# Replacements in a minibinder for orotate phosphoribosyltransferase

The starting design is a helical, 94-residue minibinder with no well-defined position on its target, a bacterial orotate phosphoribosyltransferase. Every structure and outcome here is a computational prediction, not a measurement.

Target: MRAELLSLVKEKSYEQREVTLASGRKSDFYVDGKQTSLHPRGAYLAGRLFFELLREFGEVDAVGGPTLGADPLVTSIALVSSLEGRELPAFIVRKEPKGHGTRRWIEGRKNLPEKAKVVVVEDVVTTGGSGLVAVDRIEEEGFEVVGMMALVDREEGAREAIEERGLPFRALFTKSQVRG

Starting design: GEREKFIAELRKILKKAIRQFEKSEKNKGDPKAEKKYYRYARRAIRWAYRVVVIPDPDDEENKKILKLLKAVIDAKDKKEFKKALEKLRKKVLN

Each design is built from, and compared with, the current lead, initially the starting design.

## Design 1: Ala44→Asp

Binder Ala44, in helix 2, has no reliable contacts. What does a negative charge do here?

Result: The predicted effect is negative. The binder's position stays uncertain, so contacts offer no explanation.

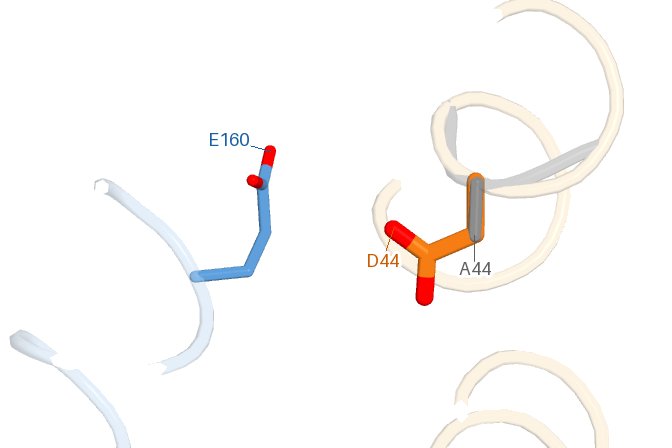
Ala44→Asp near target Glu160, with the old binder overlaid on the new pose (old side chain gray, new orange, target residues blue). Here and below, any dashes link polar atoms that lie close in one sampled model; the description keeps to bonds found in a majority of the models.

## Design 2: Arg43→Asn

Binder Arg43, also in helix 2, has no established partner. How does a shorter, neutral side chain fare?

Result: Predicted binding is weaker, again without a dependable pose to interpret.

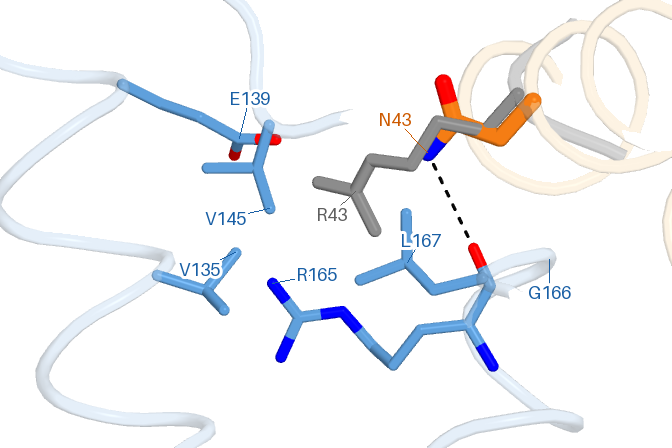
Arg43→Asn with target Glu139, Arg165, Gly166 and Leu167.

## Design 3: Lys12→Gln

Binder Lys12, in helix 1, likewise lacks defined contacts. What follows from removing its charge?

Result: The replacement is predicted to destabilize the complex, and placement remains unresolved. The starting design stays the current lead.

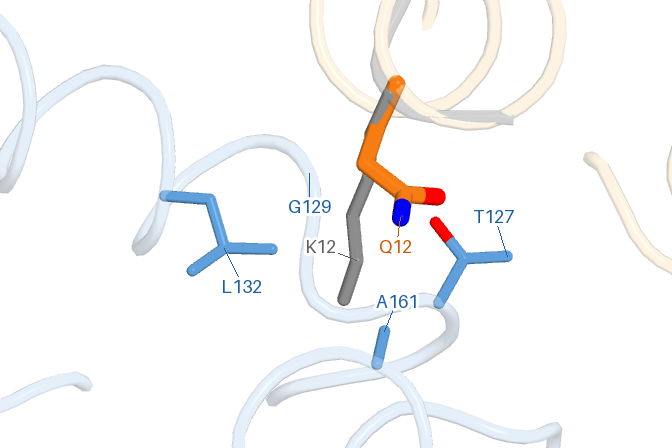
Lys12→Gln near target Thr127, Leu132 and Ala161, with the old binder overlaid on the new pose.

## Design 4: Lys5→Ala/Arg39→Lys

Neither Lys5 in the binder's helix 1 nor Arg39 in helix 2 has a known partner. What happens when both are shortened?

Result: Predicted binding is stronger, and this becomes the current lead. The binder now has a defined pose, in which Lys39 forms a salt bridge with target Glu139 and Ala5 makes no lasting contact. The bridge may help anchor helix 2, but neither replacement is tested alone.

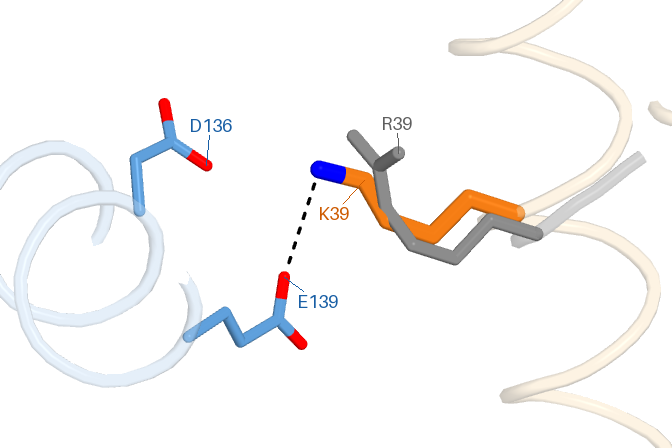
Arg39→Lys with target Asp136 and Glu139.

## Design 5: Arg43→Asn

In the current lead, binder Arg43 pairs with target Glu139, hydrogen-bonds to the Arg165 backbone and rests against Gly166 and Leu167. How does asparagine fare in this setting?

Result: The predicted effect is strongly negative, and the pose is no longer reliable. This lead probably depends on arginine's reach and charge.

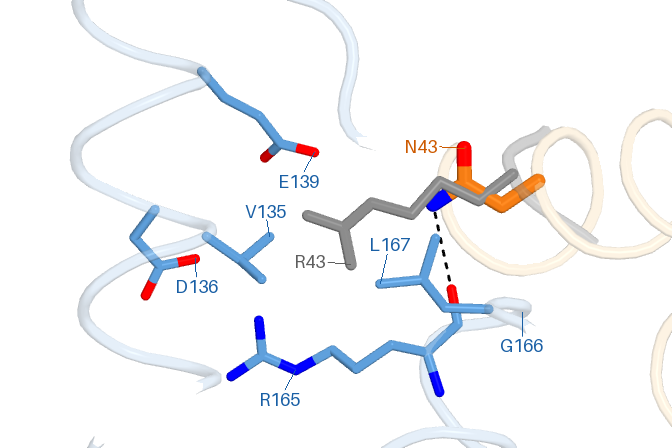
Arg43→Asn with target Glu139, Arg165, Gly166 and Leu167.

## Design 6: Lys28→Arg

Binder Lys28 lies in a loop, without persistent target contact. Does the type of positive side chain matter?

Result: Predicted binding is essentially unchanged, probably because Arg28 does not engage the target either. Lys28 stays.

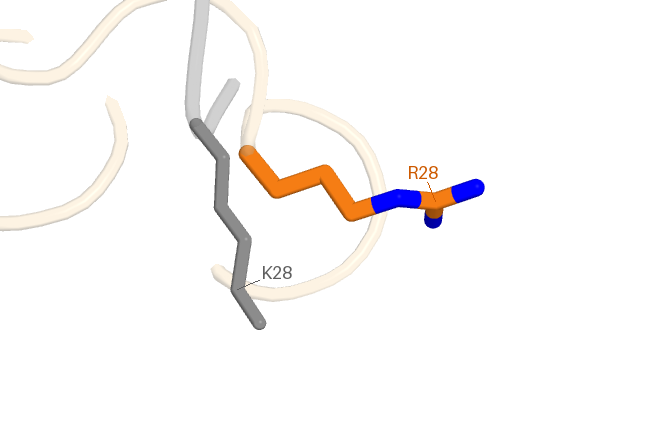
Lys28→Arg, with no target residue close enough to draw.

## Design 7: Lys39→Arg/Tyr40→Trp

In the binder's helix 2, Lys39 pairs with target Glu139 and Tyr40 lies against target Arg165. What comes of enlarging both?

Result: Predicted binding is much weaker, and the binder loses its defined position. Either arginine's different geometry or tryptophan's bulk could be responsible.

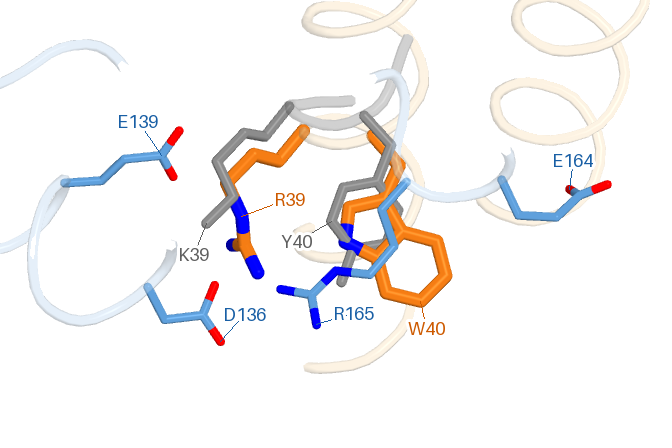
Lys39→Arg/Tyr40→Trp with target Asp136, Glu139, Glu164 and Arg165.

## Design 8: Tyr40→Phe/Arg46→Glu

Binder Tyr40 contacts target Arg165, while Arg46, further along helix 2, forms a salt bridge with target Glu144. What if one loses its hydroxyl and the other reverses charge?

Result: The pair is predicted to destabilize the complex greatly, leaving no trustworthy pose. Repulsion between Glu46 and target Glu144 is plausible, though the missing hydroxyl may also matter.

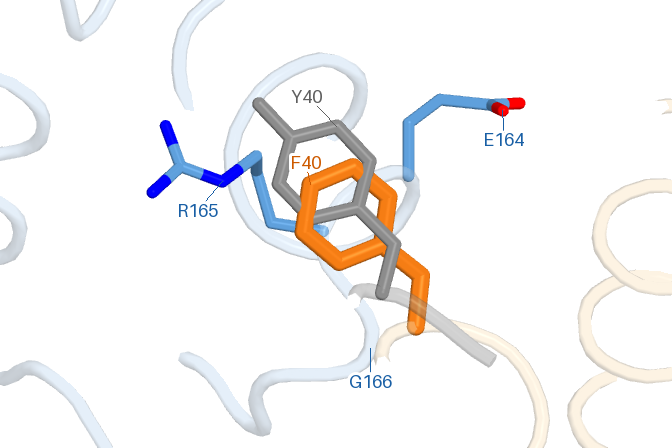
Tyr40→Phe with target Glu164, Arg165 and Gly166.

## Design 9: Lys23→Arg

Binder Lys23, in helix 1, has no steady partner on the target. What does arginine do here?

Result: The predicted effect is neutral. Arg23 finds no consistent partner either, which may explain why, and Lys23 stays.

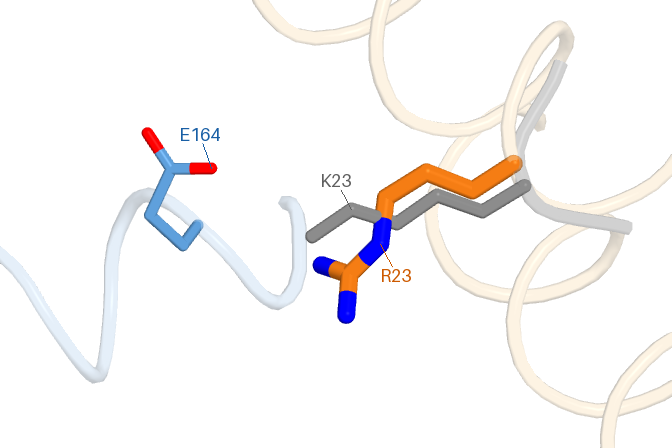
Lys23→Arg near target Glu164.

## Design 10: Lys16→Ile

Binder Lys16, in helix 1, lies against target Glu163. How does a branched hydrophobic residue fare beside this acid?

Result: Predicted binding is much stronger, making this the current lead. Ile16 touches both Glu163 and Glu164, and binder Gln20 now also meets Glu164. Glutamate has a nonpolar stem beneath its charged tip, and isoleucine probably fits well against these stems.

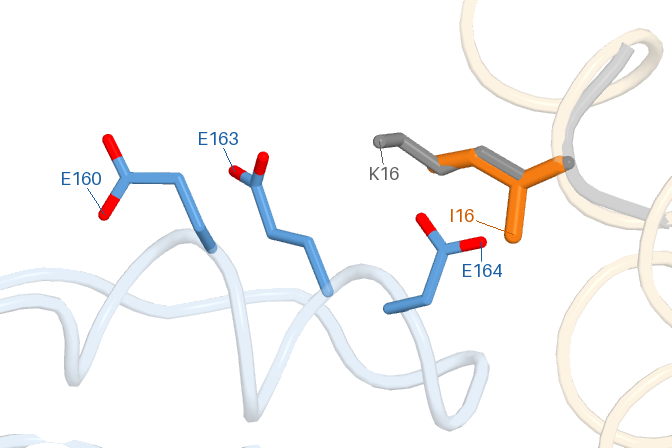
Lys16→Ile with target Glu160, Glu163 and Glu164.

## Design 11: Ile16→Lys/Arg42→Lys

Binder Ile16 rests on target Glu163 and Glu164, whereas Arg42, in helix 2, has no regular contact. What does lysine at both positions do?

Result: The predicted effect is negative, so Ile16 and Arg42 stay. Lys16 touches Glu163 and forms salt bridges with both glutamates, while Lys42 remains unengaged. Elsewhere, binder Ile54 reaches target Gly58, but binder Arg46 loses its bridge to Glu144. Together with design 10, this suggests that fit matters more than charge at position 16, although Lys42 may contribute.

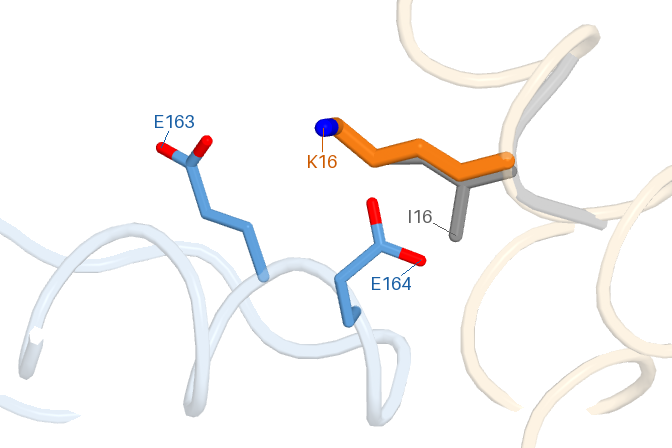
Ile16→Lys with target Glu163 and Glu164.

## Design 12: Arg43→Tyr/Ala44→Ile

Binder Arg43 links target Glu139 to the Arg165–Leu167 stretch, and Ala44 just grazes Gly166. How do an aromatic ring and a branched side chain fare here?

Result: Predicted binding is far weaker, with no dependable pose. The lost salt bridge, crowding near Gly166, or both may be the cause.

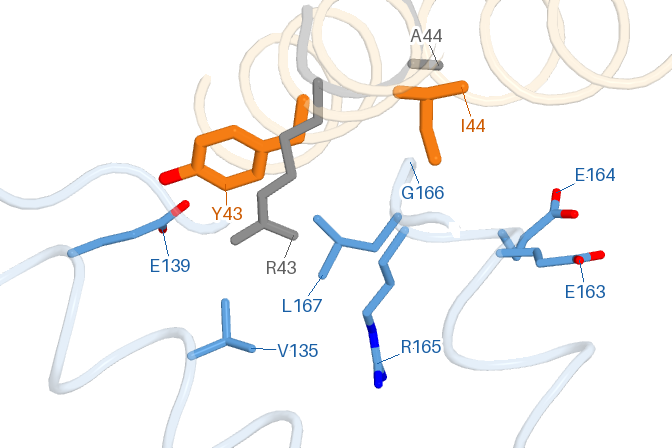
Arg43→Tyr/Ala44→Ile laid onto the earlier design's pose, with target Glu139 and Glu163 through Leu167.

## Design 13: Ile16→Leu

Binder Ile16 contacts target Glu163 and Glu164. Does it matter where the side chain branches?

Result: Leucine is predicted to destabilize the complex, so isoleucine stays. Leu16 touches only Glu164, and binder Gln20 no longer rests against that residue. Isoleucine's branch near the backbone seems to matter, beyond hydrophobicity alone.

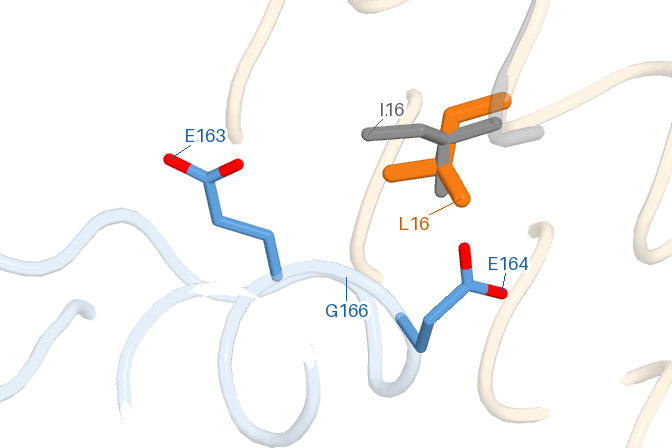
Ile16→Leu with target Glu163, Glu164 and Gly166.

## Design 14: Arg43→Asn/Arg46→Lys

Binder Arg43 engages target Glu139 and Arg165 through Leu167, and binder Arg46 pairs with Glu144. What follows from shortening both?

Result: The predicted effect is positive, and this becomes the current lead. Asn43 keeps the Arg165 backbone hydrogen bond and the Gly166 contact but gives up Glu139 and Leu167. Lys46 preserves the Glu144 bridge. Binder Arg50 trades packing against target Val146 for a hydrogen bond to its backbone, and binder Gln20 stops packing against Glu164.

Asn43 alone weakens predicted binding in designs 2 and 5, so context evidently matters. Lys46, Ile16 (absent from both) or the two together may make the Arg43 salt bridge dispensable.

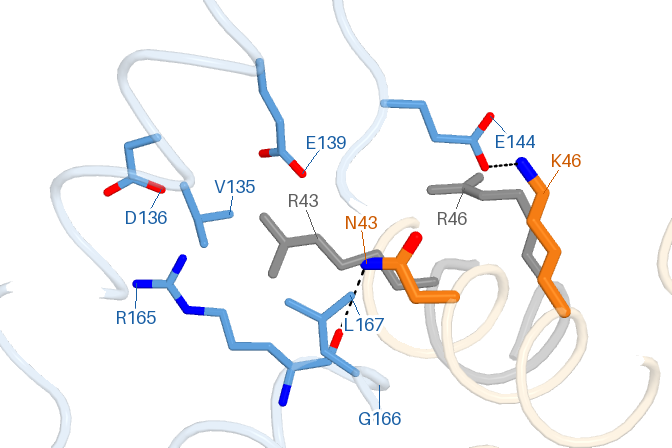
Arg43→Asn/Arg46→Lys with target Glu139, Glu144, Arg165 and Gly166.

## Design 15: Pro55→Phe

Binder Pro55, in helix 2, makes no sustained target contact. What does phenylalanine do in its place?

Result: The replacement is predicted to stabilize the complex and is kept. Phe55 has no steady contact itself, but neighbouring Ile54 now lies against target Glu56. Removing proline's backbone constraint may let Ile54 shift, so the effect is probably indirect.

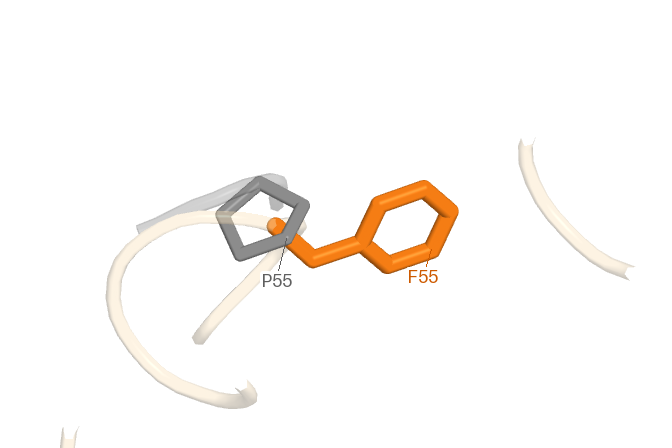
Pro55→Phe, with no target residue close enough to draw.

## What this target wants from a binder

Design 15 is the best overall, with a well-defined pose and far stronger predicted binding than the start. It carries Lys5→Ala/Lys16→Ile/Arg39→Lys/Arg43→Asn/Arg46→Lys/Pro55→Phe.

Final design: GEREAFIAELRKILKIAIRQFEKSEKNKGDPKAEKKYYKYARNAIKWAYRVVVIFDPDDEENKKILKLLKAVIDAKDKKEFKKALEKLRKKVLN

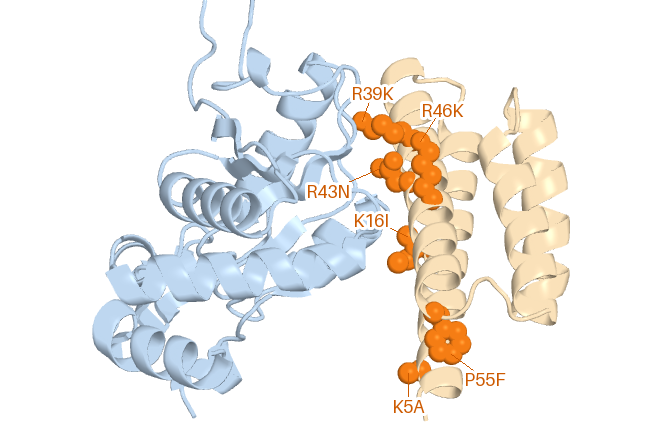
The final complex, with the target pale blue, the binder pale orange and side chains that differ from the start as orange spheres.

The predictions favor positive residues around this acidic site: binder Lys12, Arg19, Lys39 and Lys46 pair with target Glu163, Glu164, Glu139 and Glu144, respectively. At position 16, however, they favor isoleucine against Glu163 and Glu164.

Aromatic and hydrogen-bonding residues supply much of the rest. Binder Trp47 covers target Glu163 and Gly166 through Pro168, and Tyr40 both contacts and hydrogen-bonds to Arg165. Binder Gln20, Asn43 and Arg50 hydrogen-bond to the backbones of target Glu164, Arg165 and Val146, while Ile54 rests on Glu56. Several of these positions are never varied, so their roles come from the model alone.

The predictions disfavor lysine or leucine at 16, and Asn43 without its accompanying replacements. Added bulk at 39/40 or 43/44, and Glu46 with Phe40, also look worth avoiding, though these are tested only as pairs.